# Tuning a helical minibinder against an Actinoplanes NlpC/P60 protein

The starting design is an 86-residue minibinder that lays its second helix across the target, an NlpC/P60 domain-containing protein from Actinoplanes. All structures and binding effects here are inferred by computation rather than observed.

Target sequence: MPQAGTTVAVKVATARAQAAGVRVVNEAARHKGKKYKFGAVGPNRFDCSGFTLYVYKKTTGRKLPHKANLQQKYGKPVAKANARPGDLIIIRKGSYGTHAGIYAGGGKMWSAPRTGKTVSKQKIWSSNYVVRRLA

Starting binder: QDDDDDEDEELEEELAIALRRAAANQESYRRMRARFARLKAAAARNDDEDEEEVEKAYEALRELEWRYYTYLDEVEYIMFELREKQ

The predicted pose of the binder on its target:
């Protein structure tokens, strides 16, 4: 059991934020800088849906399919205004899910964004998206 | 010499590559769709037709669809990046 005075405040905040959503976002952030690769599911490289699949499996035990279009069918639908950290974001073209990320608050998400980039926090770059609560 | 112009040129090159890949993938999808339709029609008329081949063609179509929309997602994000640098 950790016992450090300065970590008590951080541990209390972390313990208070033990909601499954915060655990999901914290796990997502640990992969910052890992390279995007189409078809990859981690732990060293990811595509967008491989990243969310890996993170949710590790934090919640849930198994998601490796396609953003299929992932949008999982979890509870959540209105955009009610999105909270740890929710699944699926960007769409029409009704086809094209990108998957993990909501980080403030209109941003963690995702493996595209070829040549790394896992990072991005603005959600389209207004055509849905929110799903898995935790 | 302006470092911002170099980065914009890289983004525009990435956009051109993503668009070219989307177009090529779309053409591959169109050809596979025609092949799948022929296989499915033949299987419906002739019980001897190999249903495994029909299933393989269908899975190939699903993979081409996935890749196409992946390229479109890349295009949309690159276009967003270019607008943000405006």
């Amino acid at each position: 059991m950790p016992q450090a005075g300065t970590t008590v405040a951080v541990k209390v905040a972390t313990a208070r934020a033990q909601a499954a959503g915060v655990r999901v976002v914290n796990e997502a952030a640990r992969h910052k800088g890992k390279k995007y690769k189409f078809g990859a599911v981690g732990p060293n490289r990811f595509d967008c849906s491989g990243f969310t699949l890996y993170v949710y499996k590790k934090t919640t035990g849930r198994k998601l399919p490796h396609k953003a279009n299929l992932q949008q069918k999982y979890g509870k639908p959540v209105a955009k205004a009610n999105a909270r950290p740890g929710d699944l974001i699926i960007i769409r073209k029409g009704s086809y899910g094209t990108h998957a990320g993990i909501y980080a608050g403030g209109g941003k998400m963690w995702s493996a964004p595209r070829t040549g980039k790394t896992v990072s926090k991005q603005k959600i770059w389209s207004s055509n998206y849905v929110v799903r609560r898995l935790a | 010499q302006d470092d911002d112009d170099d980065e914009d040129e890289e983004l525009e090159e990435e956009l051109a590559i993503a668009l070219r890949r989307a177009a090529a993938n779309q053409e591959s999808y169109r050809r596979m769709r025609a092949r799948f339709a022929r296989l499915k029609a033949a299987a419906a008329r002739n019980d001897d037709e190999d249903e495994e081949e029909v299933e393989k063609a269908y899975e190939a179509l699903r993979e081409l669809e996935w890749r196409y929309y992946t390229y479109l997602d890349e295009v949309e994000y690159i276009m967003f990046e270019l607008r943000e640098k405006q």

At one end of the interface, binder W66 rests against target F38, H66 and K67. In the middle, binder Y69 lies on target K93, Y96 and T98, and binder D73 hydrogen-bonds to target H99. Farther along, binder Y77 and F80 share target W125, while E81 and E84 form salt bridges with target R114 and K123. Helix 1 adds a salt bridge from E14 to the same arginine.

Each step mutates the parent, the best design so far, and is compared with it.

## Around target R114, W125 and K93

Step 1, E14D/E81Q, alters both binder glutamates that pair with target R114. The model says this greatly weakens the interface. It finds no reliable pose, so the new contacts are unknown. Aspartate has a shorter reach and glutamine has no charge, so together they may leave the arginine poorly paired.

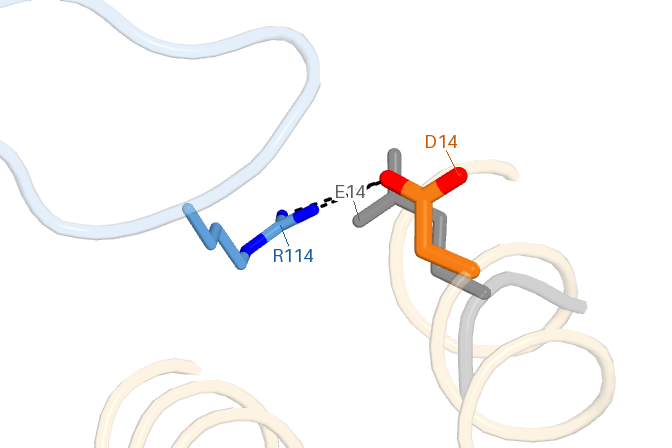
E14D beside target R114, with the old side chain gray, the new one orange and target residues blue. In every panel, a dashed line is a polar contact in that particular model; only those that persist from model to model count as bonds in the text.

Step 2 is Y77I/F80L. Binder Y77 touches target P113, Q122 and W125, and F80 touches K123 and W125. With these mutations, the binder is predicted to hold the target far less firmly. Its placement becomes uncertain, perhaps because two smaller aliphatic side chains cannot cover the tryptophan as two rings do.

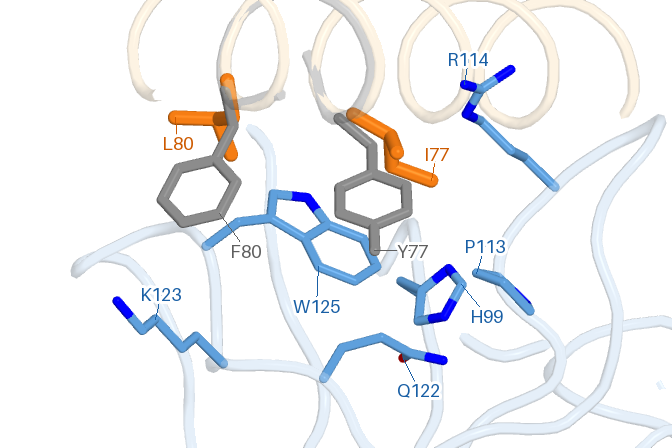
Y77I/F80L laid onto the parent's pose, near target P113, Q122, K123 and W125.

Step 3, L72A/F80W, shrinks a leucine lying against target K93 and enlarges the ring on target K123 and W125. Predicted binding deteriorates. W80 keeps both partners, but A72 only grazes the lysine. Binder D73 gains contact with target W125 and binder E74 hydrogen-bonds to the backbone of target T115, while binder E65 leaves target Y96. Lost packing may outweigh the gains, though the tryptophan could also be a poorer fit.

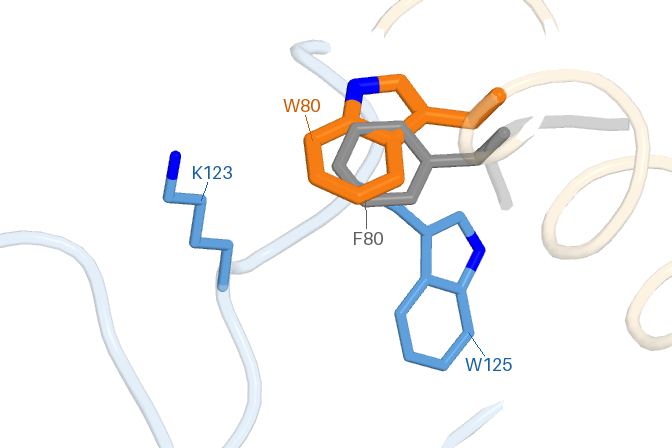
F80W with target K123 and W125.

Step 4, L72Q/E84Y, replaces the same leucine on target K93 and the glutamate paired with target K123. Predicted affinity falls steeply, and no convincing complex emerges. Glutamine is a more polar partner for the lysine's hydrocarbon stem, and tyrosine cannot form a salt bridge; either could matter.

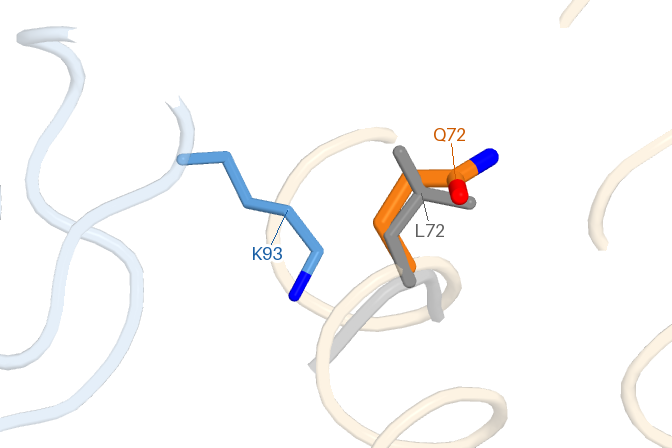
L72Q laid onto the parent's pose, beside target K93.

In step 5, T70I/F80R, the threonine sits against target F38 and the phenylalanine against target K123 and W125. The model predicts a much weaker interface and cannot place the binder with confidence. Arginine would bring positive charge next to K123, a plausible penalty, although isoleucine might also crowd F38.

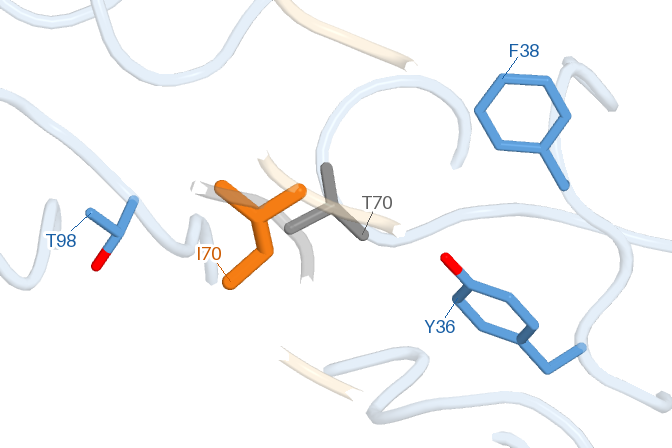
T70I with target Y36, F38 and T98.

Step 6 is L11I/F80I. Binder L11, in helix 1, only brushes target R114, whereas F80 lies on target K123 and W125. The variant is expected to hold the target far less firmly, and its pose is unresolved. Since L11 contributes so little contact, losing the flat ring is the likelier cause, but the pair does not isolate it.

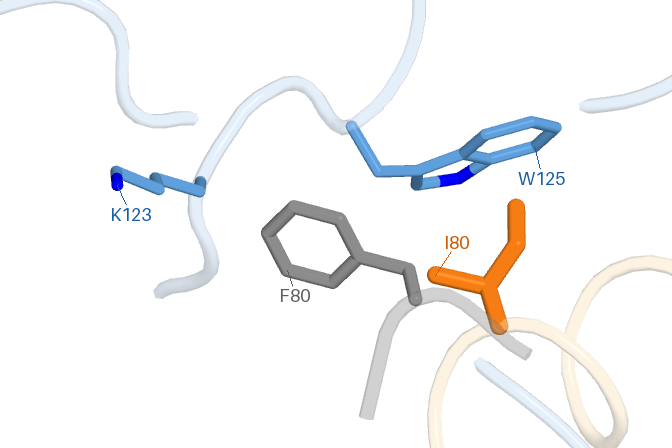
F80I with target K123 and W125.

## Along helix 2, between target Y96 and R114

Step 7, E65F/E81R, changes one glutamate resting on target Y96 and another paired with target R114. Computed binding deteriorates sharply, with no dependable pose. Phenylalanine could in principle stack on tyrosine, but the charge reversal would set arginine against arginine and may overwhelm any benefit.

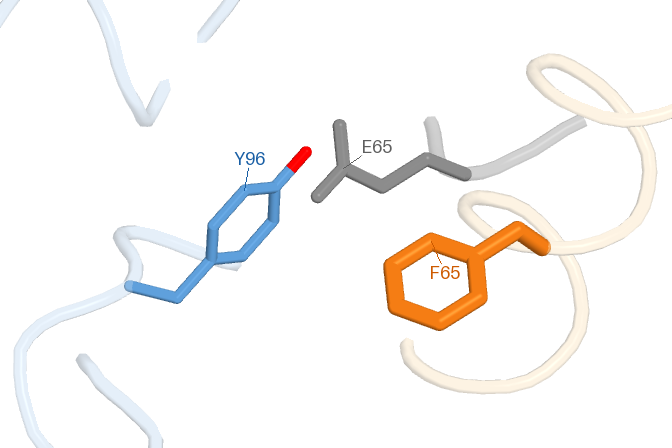
E65F beside target Y96.

Step 8, E65P/R67Q, concerns binder residues touching target Y96 and F38, respectively. Predicted affinity drops heavily, and the model settles on no clear arrangement. Proline lacks a backbone NH and may distort helix 2, while glutamine offers less surface to F38 than arginine does.

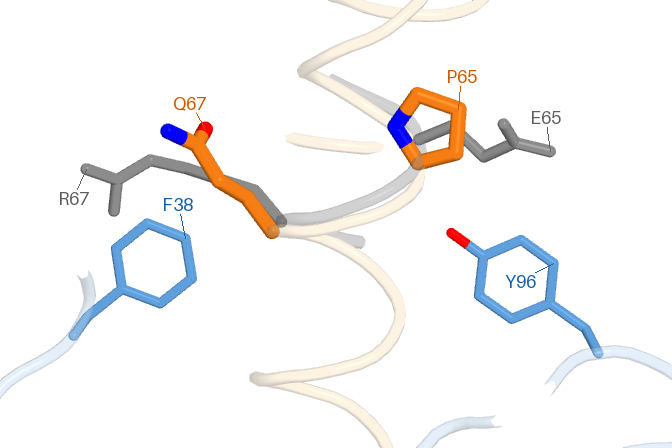
E65P/R67Q laid onto the parent's pose, near target F38 and Y96.

Step 9 is E76K/I78V. Binder E76 touches target W125 and hydrogen-bonds to target S126, while I78 lies against target R114. The model says the interface weakens greatly, leaving the binding geometry uncertain. A lysine near target K93 may be repelled, and the shorter valine may cover less of R114.

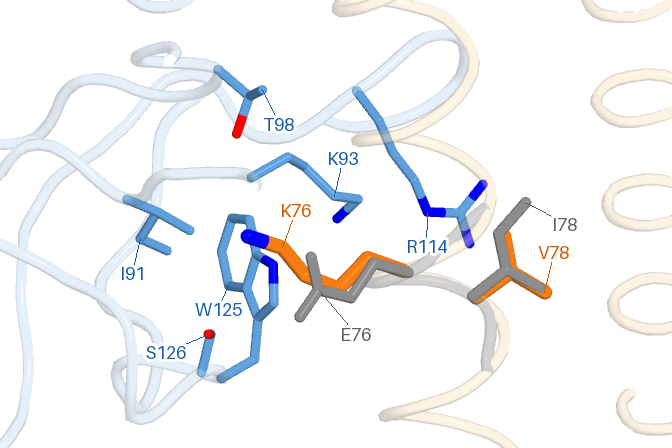
E76K/I78V laid onto the parent's pose, near target K93, R114, W125 and S126.

Step 10, Y77F/E81Y, removes the hydroxyl from the ring on target P113, Q122 and W125 and replaces the glutamate paired with target R114. The binder's predicted hold is far looser, with no trustworthy pose. Every variant lacking E81 has fared this way, which suggests its charge matters, though each carries a second mutation.

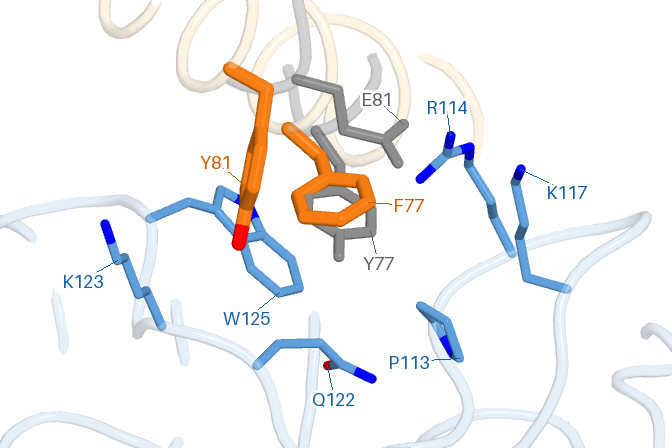
Y77F/E81Y with target P113, R114, K117, Q122, K123 and W125.

## Beside target K67 and T115

Step 11 is R62Q/E74Q. Binder R62 sits close to the like-charged target K67, and binder E74 lies against target R114. Predicted binding improves, and this variant becomes the parent. Q62 makes only faint contact with the lysine, while Q74 stays on R114 and hydrogen-bonds to target T115. Relief of repulsion and the added hydrogen bond are both plausible causes, and their shares cannot be separated.

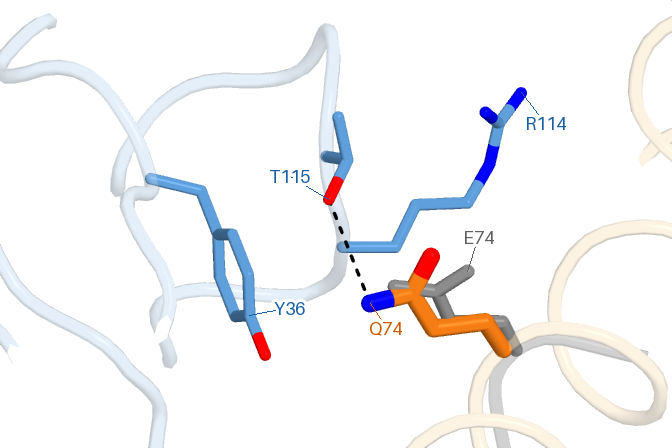
E74Q with target Y36, R114 and T115.

## Around target F38, H66 and H99

Step 12, W66Q/L72F, replaces the binder tryptophan on target F38, H66 and K67, along with the leucine on target K93. Predicted affinity goes far down. F72 still meets K93, but Q66 merely skims target K67 and Y96. Binder E14 gains packing on target R114, and binder Y69 on K93. However, binder Q74 loses its hydrogen bond to T115, Y77 its contact with R114, and E81 a salt bridge with target K117 that the parent has. Removing the large ring may unsettle the whole helix.

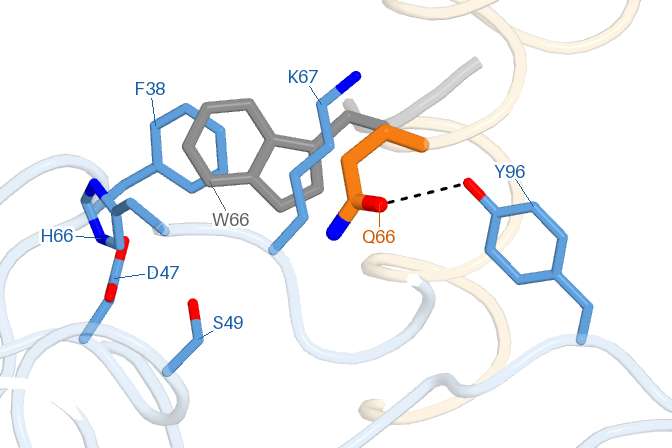
W66Q with target F38, H66, K67 and Y96.

Step 13, W66Q/Y69F, combines the same tryptophan replacement with removal of the hydroxyl from binder Y69, which in this parent lies on target Y96 and T98. The model says the interface weakens. F69 retains both partners and adds target K93, but Q66 keeps only target K67. The same contacts of binder Q74, Y77 and E81 disappear, pointing toward the shared mutation as a cause.

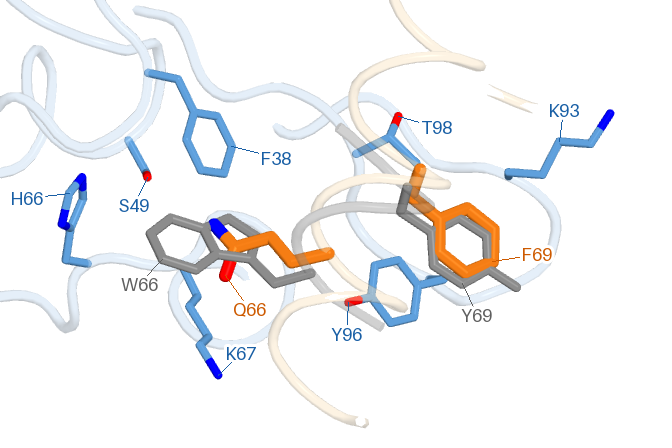
W66Q/Y69F with target F38, H66, K67, K93, Y96 and T98.

Step 14, E14D/W66Q, shortens the acid paired with target R114 and again replaces the ring on target F38, H66 and K67. The binder is predicted to hold less firmly. D14 preserves the salt bridge, hinting that E81Q was the costlier mutation in step 1. Q66 touches target K67 and hydrogen-bonds to the backbone of target H66, yet misses F38, as in both other W66Q variants. A polar bond seemingly cannot replace the broad aromatic contact.

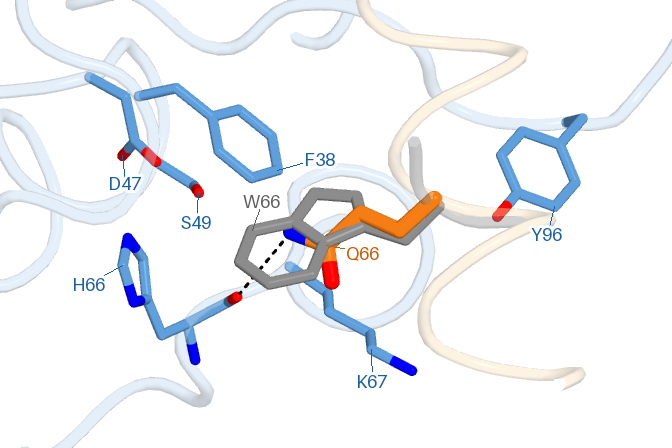
W66Q with target F38, D47, S49, H66 and K67.

Step 15 is D73Q/Q74L. Binder D73 touches target T98 and H99 and hydrogen-bonds to the histidine; binder Q74 touches target R114 and hydrogen-bonds to T115. Computed binding deteriorates. Q73 preserves the aspartate's contacts, and L74 stays on R114 but cannot make the side-chain hydrogen bond. Binder Y69 gains target K93 and binder Y77 bonds to target Q122, yet binder W66 leaves target H66, and binder R67 and T70 leave target F38. The helix may shift at the expense of that end.

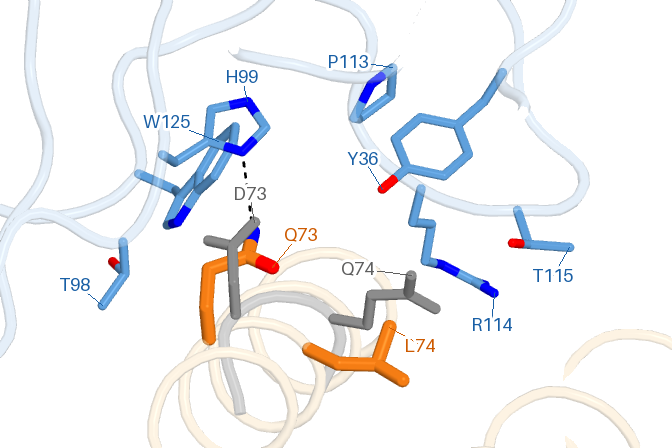
D73Q/Q74L with target T98, H99, R114 and T115.

Step 16, R67W/D73V, changes the binder arginine on target F38 and the aspartate on target T98 and H99. Predicted affinity falls sharply, and no reliable pose remains. Valine cannot hydrogen-bond to the histidine through its side chain, and tryptophan may be too bulky beside F38.

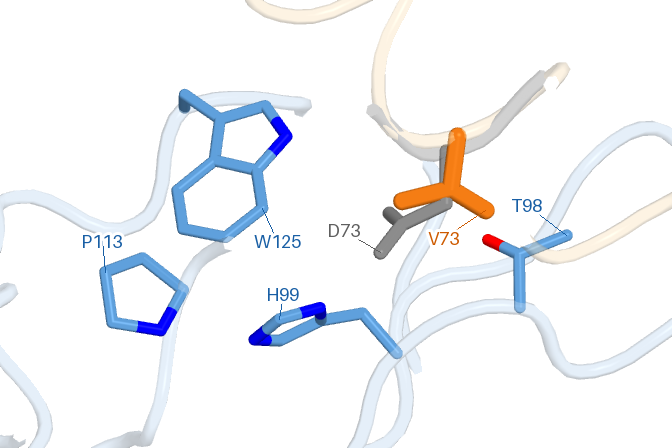
D73V laid onto the parent's pose, near target T98, H99, P113 and W125.

## Outside the contact face

Step 17, N25A/L64V, changes one residue in each binder helix, neither in steady contact with the target. The model says the interface strengthens, and both mutations are kept. The new side chains also make no lasting contact, so direct interactions do not explain the gain. Alanine favors helices more than asparagine does and might steady the fold, but neither mutation is tested alone.

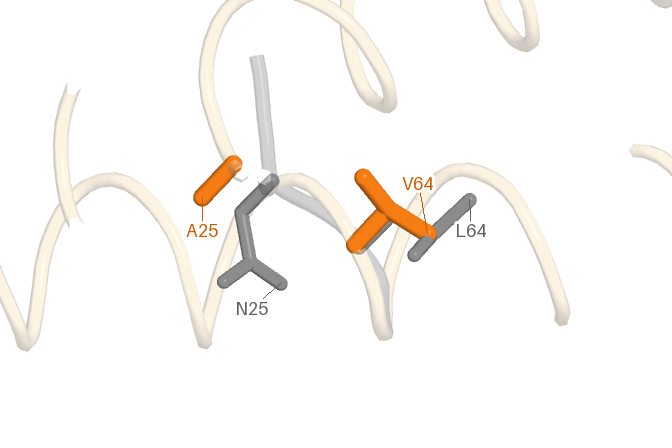
N25A/L64V, with no target residue close enough to be drawn.

## The assembled interface

The best design carries N25A, R62Q, L64V and E74Q, and is predicted to bind far better than the start.

Final binder: QDDDDDEDEELEEELAIALRRAAAAQESYRRMRARFARLKAAAARNDDEDEEEVEKAYEALQEVEWRYYTYLDQVEYIMFELREKQ

Its confidently modelled interface keeps the original aromatic residues. It also shows salt bridges absent at the start, from binder E63 to target K67, binder E76 to target K93 and binder E81 to target K117.

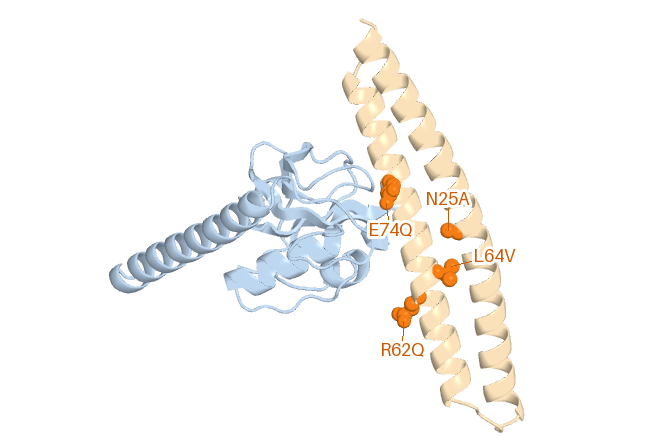
The final complex, with the target pale blue, the binder pale orange and side chains that differ from the start as orange spheres.

## What this target wants from a binder

The predictions favor a helix with aromatic side chains along its contact face: W66 on target F38, H66 and K67, Y69 on target Y96 and T98, and Y77 and F80 around target W125. Between them, they favor leucine at binder position 72 against target K93, and hydrogen-bonding side chains, D73 for target H99 and Q74 for target T115.

The target's basic residues are best met by acids, especially binder E81 at target R114 and K117, supported by E14, E63, E76 and E84. Neutral glutamine is favored over arginine at binder position 62. Away from the interface, A25 and V64 are favored as a pair.

The predictions discourage positive charge near the target's lysines and arginine, non-aromatic replacements at binder positions 66, 77 and 80, and proline within the contact helix. Because every step changes two residues, these preferences are best supported where several variants agree, as at W66, F80 and E81.